The starting design is a 93-residue helical minibinder that rests its first two helices and the loop between them against the strands and nearby loops of an archaeal DUF1894 domain-containing protein.

Target sequence: MDIRLSRPCIEDPTRYIAECHIGKKVSIEKLCGILRNINAKELKCSINLGVARFELEGRSVMIYQSGRVDIRRIRTTDEASDMMNRIIRLIENAL

Starting design: SGLDDMLDVLLQIVLGNENDPEDHRELVSRLISFMRKYGIKSKDPKAFAKFVVRRLQYYFKQGMSFADIINEFLDMVNEESGSDFTPETLANL

Modelled complex:
Amino acid sequence: MDIRLSRPCIEDPTRYIAECHIGKKVSIEKLCGILRNINAKELKCSINLGVARFELEGRSVMIYQSGRVDIRRIRTTDEASDMMNRIIRLIENAL
Amino acid sequence: SGLDDMLDVLLQIVLGNENDPEDHRELVSRLISFMRKYGIKSKDPKAFAKFVVRRLQYYFKQGMSFADIINEFLDMVNEESGSDFTPETLANL
């Protein structure tokens, strides 16, 4: 899994954004159906913009129809990898 | 490209959690980083970024289209920096 970490918050040097790519396109319509069914926290969906956002374990997750996934408040690459694998399993029926 | 970076930042802003102070700080920091990367000057970048994040989140919540969000953002940036950024000029960066 190819994970890129960037430092978005100058005021909190211990937090990164992890950018990951699933490697295939995501149906945002199906994704949002899945996320609503599990009552995902802070869910915001835009089929028109090709993106959905929700919170998982206190972290903001953005998923784009291109297959790009951004996870905020990540401390290590291991943490990002674990979160990404859990997200893939959660949304696999939208892939 | 500068256009792709702008669109990413704006999407994060309009889909942000306005009730989470940590999310707000992260969005402000991300906008400041975008401004620095593309040479967008401000007398007070933190104050400007805070204003922009809150204003765009409000506009989007009130139904403003994302296309109009882009135009409002560029208007605010160009007024603040005395510049003439367009989607086309950013796409070439």

Nothing here is measured: every structure and outcome is a computational prediction.

On the binder's first helix, Leu11 and Leu15 meet a hydrophobic patch formed by target Leu49, Val51 and Met62. Binder Asp8, Asp20, Glu22, Asp23 and Glu26 pair with target arginines. Each mutant is compared with the parent, the best design so far, and its swaps carry forward only if it improves on that parent.

Problem: Binder Asp20, in the loop after helix 1, forms a salt bridge with target Arg73 but lies near the like charge of Glu55. What does D20Y do?

Solution: Computed binding goes down sharply, and the binder has no reliable placement. Losing the salt bridge, or fitting a ring into this loop, may cost more than relieving the repulsion gains.

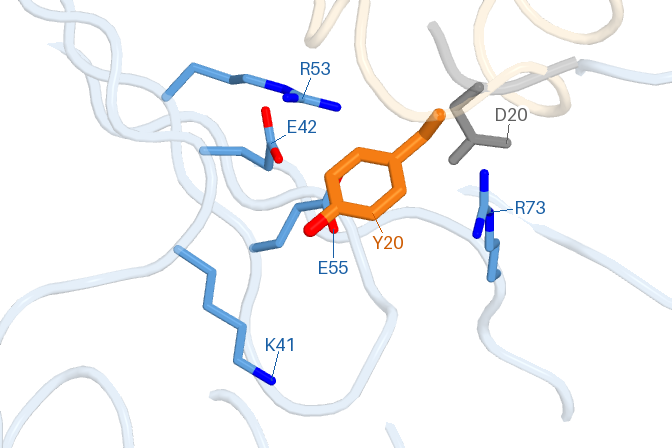
D20Y laid onto the parent's pose, with the old side chain gray, the new one orange and target residues, including Glu55 and Arg73, blue. Each close-up shows one of several predicted models, with close polar atoms joined by dashes; the text goes by what most predictions agree on, which may be fewer bonds.

Problem: Binder Leu15 rests against target Val51 and Met62. How does L15Y fare?

Solution: Computed binding falls steeply, leaving the pose uncertain. Tyrosine is probably too broad and rigid for this spot on the strands, and its hydroxyl may lack a partner.

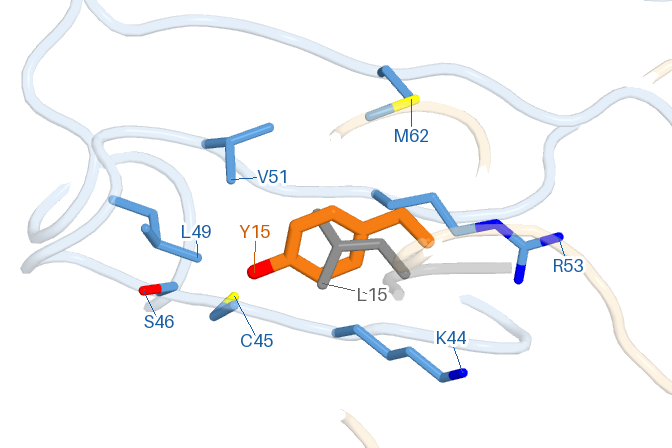
L15Y beside target Lys44, Val51 and Met62.

Problem: Binder Val14, in helix 1, only grazes target Lys44. What follows from V14Y?

Solution: There is a large drop in computed binding, with no convincing docked arrangement. So slight an original contact does not explain this, though the ring might disturb how the helix sits.

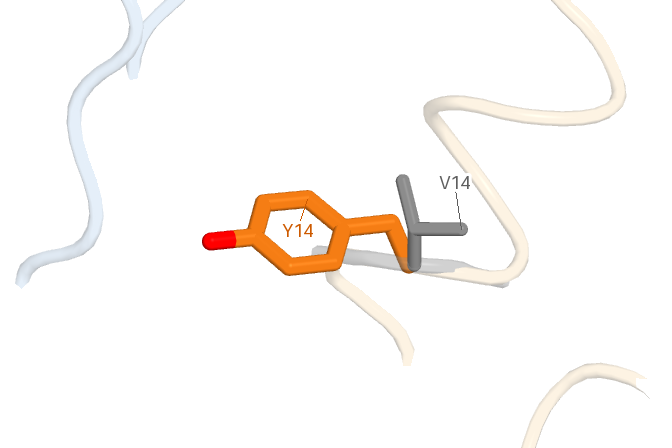
V14Y, with no target residue near enough to be drawn.

Problem: Binder Asp23, in helix 2, makes salt bridges with target Arg53 and Arg72. What happens when D23E lengthens it?

Solution: Computed binding stays about level. Glu23 keeps the Arg53 bridge, loses Arg72 and approaches target Glu55, while a few contacts elsewhere disappear. Retaining the negative charge may be enough.

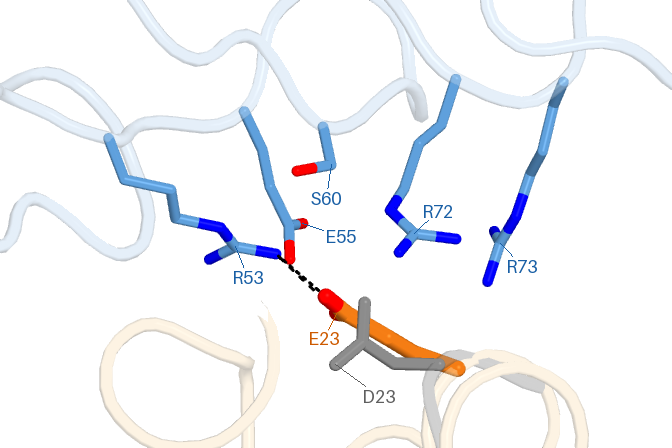
D23E among target Arg53, Glu55 and Arg72.

Problem: Binder Leu15 still sits on target Val51 and Met62. What does L15M bring?

Solution: Computed binding goes up, and this mutant becomes the parent. Met15 keeps both contacts, reaches target Lys44, Cys45 and Ser46, and makes a backbone hydrogen bond with Arg53. Nearby, binder Leu11 gains target Tyr64, and the backbone hydrogen bonds rearrange. A flexible, unbranched side chain seems to follow this surface better than leucine or tyrosine.

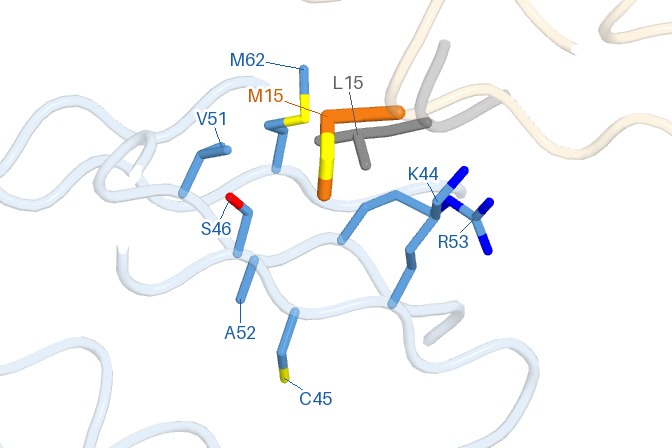
L15M with target Lys44, Cys45, Ser46, Val51 and Met62.

Problem: Binder Glu22, early in helix 2, pairs with target Arg15 and Arg73 and also leans on the latter. What is the effect of E22P?

Solution: Computed binding goes far down, and no dependable pose emerges. Proline removes the charge and restricts the backbone, which may distort the start of this helix.

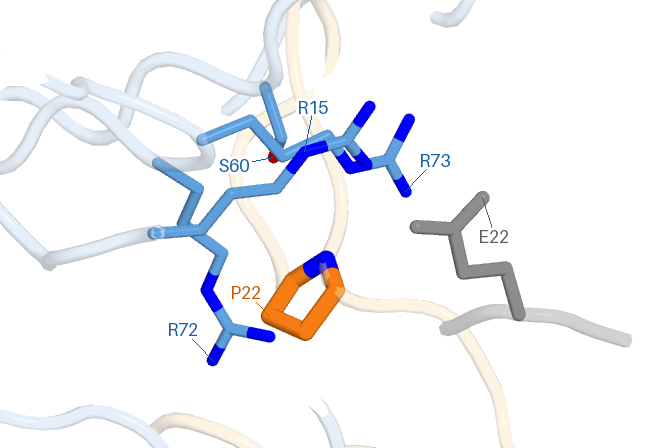
E22P overlaid on the parent's pose, near target Arg15, Arg72 and Arg73.

Problem: What if E22W replaces that same partner of target Arg15 and Arg73?

Solution: Computed binding is essentially unchanged. Trp22 gives up both salt bridges but still lies against Arg73, and binder Lys46 pairs with target Glu11. The charge appears dispensable, so proline's cost more likely comes from backbone shape or lost packing.

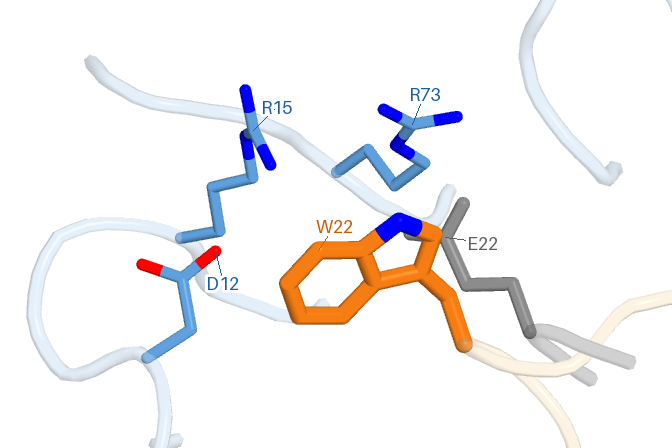
E22W near target Asp12, Arg15 and Arg73.

Problem: Binder Val14 now has a backbone hydrogen bond to target Lys44, while Glu22 bridges target Arg15 and Arg73. How do V14W and E22Y do together?

Solution: They send computed binding sharply down, with no trustworthy placement. Neither swap is tested alone, but position 14 is the likelier cause, since tyrosine there is also costly while position 22 accepts tryptophan.

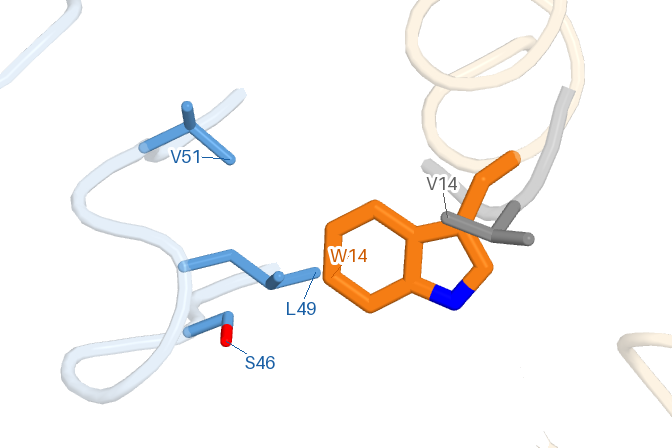
V14W with target Ser46, Leu49 and Val51.

Problem: Binder Phe60, in helix 3, presses against target Leu49. What comes of F60I?

Solution: Computed binding goes down. Ile60 makes no lasting contact with the target, although binder Glu26 gains one with target Pro8. The shorter side chain probably cannot reach far enough to cover Leu49.

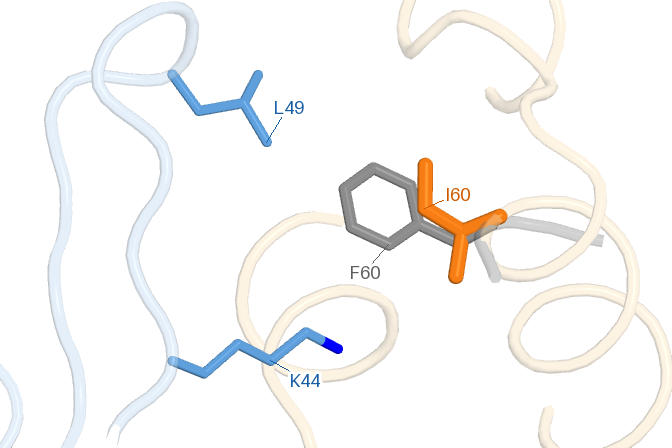
F60I near target Lys44 and Leu49.

Problem: Binder Arg25, in helix 2, has no consistent target contact. Does R25N matter?

Solution: Computed binding holds steady. Asn25 is likewise unengaged, and binder Ser29 loses its contact with target Cys9 at no evident cost. Position 25 seems peripheral to the interface.

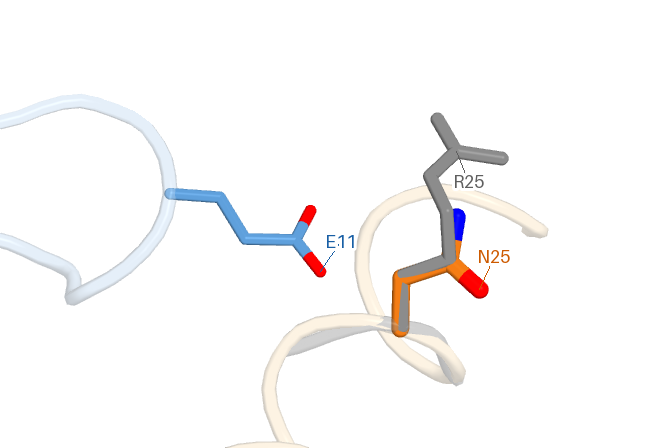
R25N with target Glu11.

Problem: Binder Phe60 and Phe66, the latter in helix 4, both touch target Leu49. What results from F60L with F66I?

Solution: Computed binding drops a long way. Ile66 still meets Leu49, but Leu60 leaves it and merely brushes target Lys44. This fits a need for phenylalanine's reach at position 60, though either swap could also loosen the binder's core.

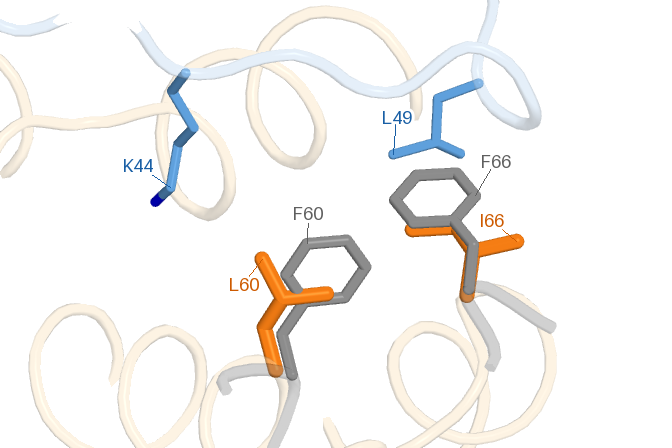
F60L and F66I around target Lys44 and Leu49.

Problem: Binder Glu26, in helix 2, forms salt bridges with target Arg72 and Arg73. How does E26W compare?

Solution: Computed binding hardly moves. Trp26 lies against target Pro8, Ile17 and Arg72, and this new packing seems to repay the lost charge pairs.

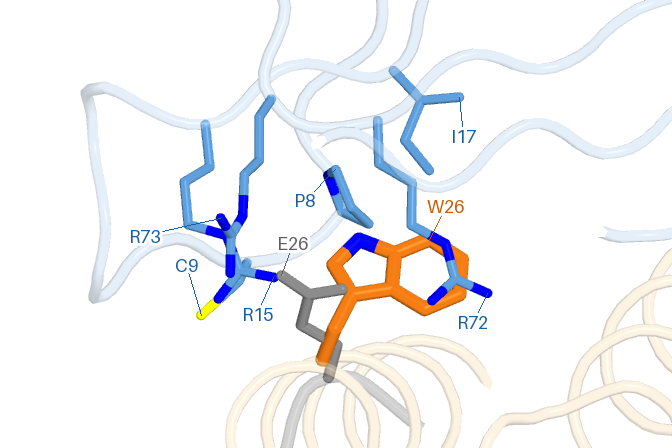
E26W beside target Pro8, Ile17, Arg72 and Arg73.

Problem: Binder Gly16, just past helix 1, makes a backbone hydrogen bond with target Arg53. What does the added methyl group of G16A do?

Solution: It leaves computed binding much the same. Ala16 keeps the hydrogen bond, which may be why it is tolerated, even though binder Asn17 and Asp23 lose their links to target Glu42 and Arg72, respectively.

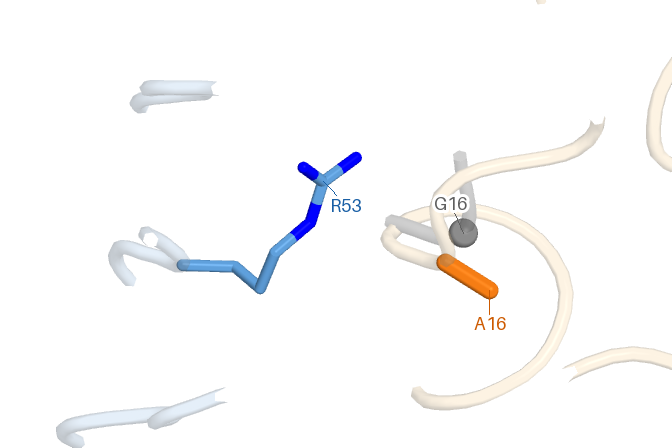
G16A next to target Arg53.

Problem: In helix 2, binder Glu26 pairs with target Arg72 and Arg73, and binder Arg36 skims target Ile10. What about E26F with R36Y?

Solution: Computed binding goes up, and both swaps join Met15 in the new parent. Phe26 contacts target Pro8, Glu11, Ile17 and Arg72, while Tyr36 has no regular partner on the target. Binder Asp23 gains a bridge to target Arg53, as binder Asp20 and Glu22 lose theirs to Arg73 and Arg15. The contacts point toward Phe26, but the two swaps' contributions cannot be separated.

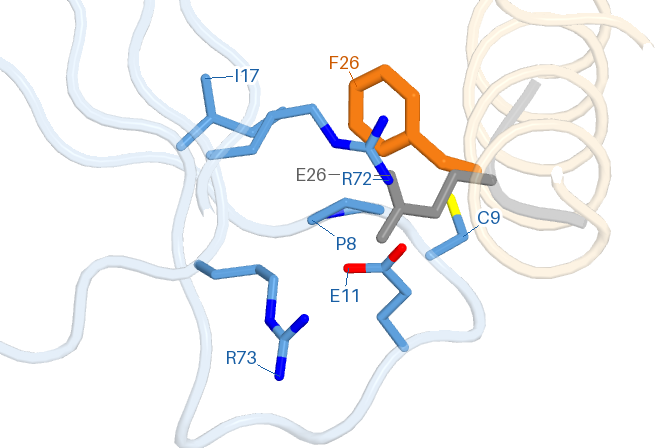
E26F among target Pro8, Glu11, Ile17 and Arg72.

Problem: Binder Glu22 now pairs with target Arg72 and lies near target Glu11, while binder Asp23 bridges Arg53 and Arg72. What do E22R and D23H do?

Solution: Computed binding goes down heavily, and the pose becomes unreliable. Removing both acids and adding a positive charge probably suits this arginine-rich surface poorly, though neither swap can be blamed alone.

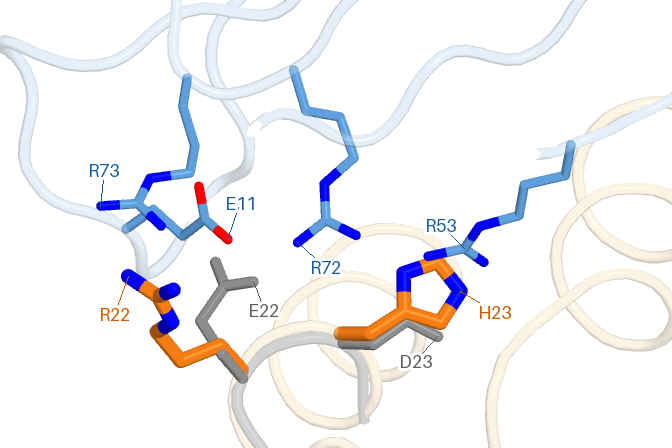
E22R and D23H set on the parent's pose, near target Glu11, Arg53, Arg72 and Arg73.

Problem: Binder Met15 spans target Lys44, Cys45, Ser46, Val51 and Met62, and binder Phe66 touches target Leu49. How does M15Y with F66V turn out?

Solution: The loss in computed binding is large, with no clear docking position. Tyrosine at 15 is already costly by itself in the starting design and could explain this, so the effect of Val66 remains unknown.

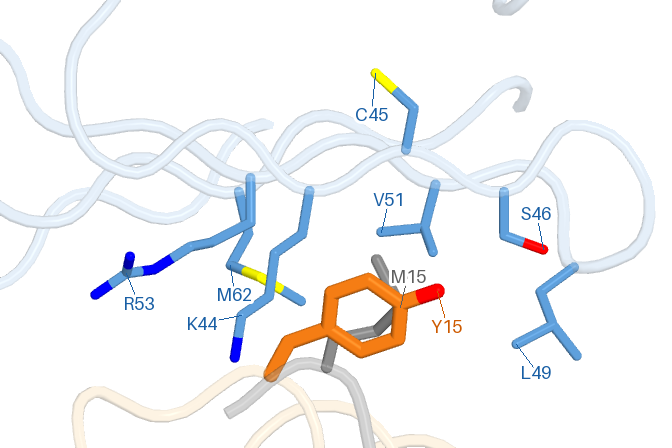
M15Y with target Lys44, Ser46, Val51 and Met62.

Problem: Binder Leu11, in helix 1, sits against target Leu49 and Tyr64. What does L11I change?

Solution: Computed binding goes up, making this mutant the parent. Ile11 only brushes target Val51 and Tyr64, so the contacts do not explain the gain.

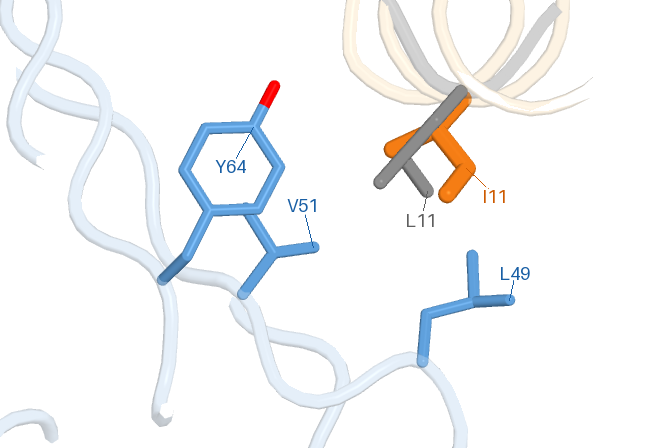
L11I near target Leu49, Val51 and Tyr64.

Problem: Binder Ile11 lightly touches target Val51 and Tyr64, and binder Phe26 rests on target Ile17 and Arg72. What follows from I11L with F26L?

Solution: Computed binding goes down steeply. Leu11 again meets target Leu49 and Tyr64, and Leu26 touches Pro8, Ile17 and Arg72, but binder Met15 loses target Cys45 and binder Asp23 loses Arg53. Undoing the favorable swap at 11 probably explains part of the fall, and losing the ring at 26 may add to it.

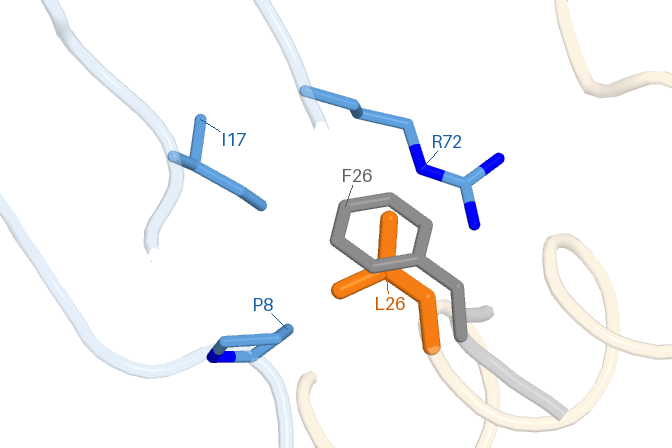
F26L beside target Pro8, Ile17 and Arg72.

The best design overall carries L11I, L15M, E26F and R36Y. Its interface is confidently predicted, and its computed binding is far above that of the start.

Final design: SGLDDMLDVLIQIVMGNENDPEDHRFLVSRLISFMYKYGIKSKDPKAFAKFVVRRLQYYFKQGMSFADIINEFLDMVNEESGSDFTPETLANL

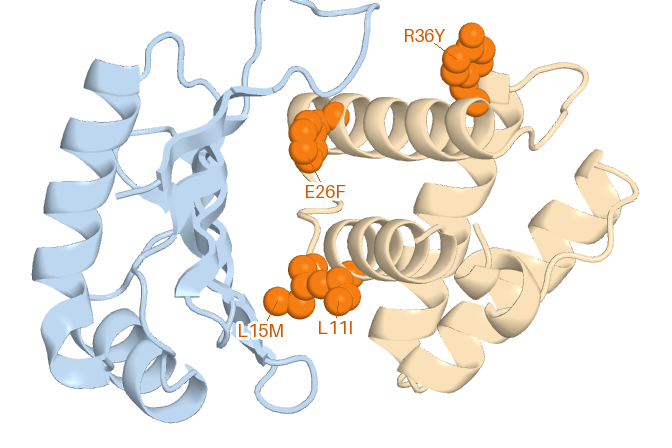
The whole final complex, with the target pale blue, the binder pale orange and the side chains that differ from the start as orange spheres.

The predictions favor a binder with flexible methionine at 15, lying across the target's strands, and phenylalanines at 60 and 66 covering target Leu49, with clearer evidence for Phe60. They prefer isoleucine to leucine at 11. At 26 they favor phenylalanine against target Ile17 and Arg72, although that gain is seen only together with Tyr36. Around this packing, binder acids meet target arginines: Asp8 with Arg68, Glu22 with Arg73, and Asp23 with Arg53 and Arg72. Tryptophan at 22 and glutamate at 23 are each tolerated.

The predictions argue against large rings at binder position 14, tyrosine at 15 or 20, proline at 22, smaller aliphatic side chains at 60, and replacing the acids at 22 and 23 with arginine and histidine.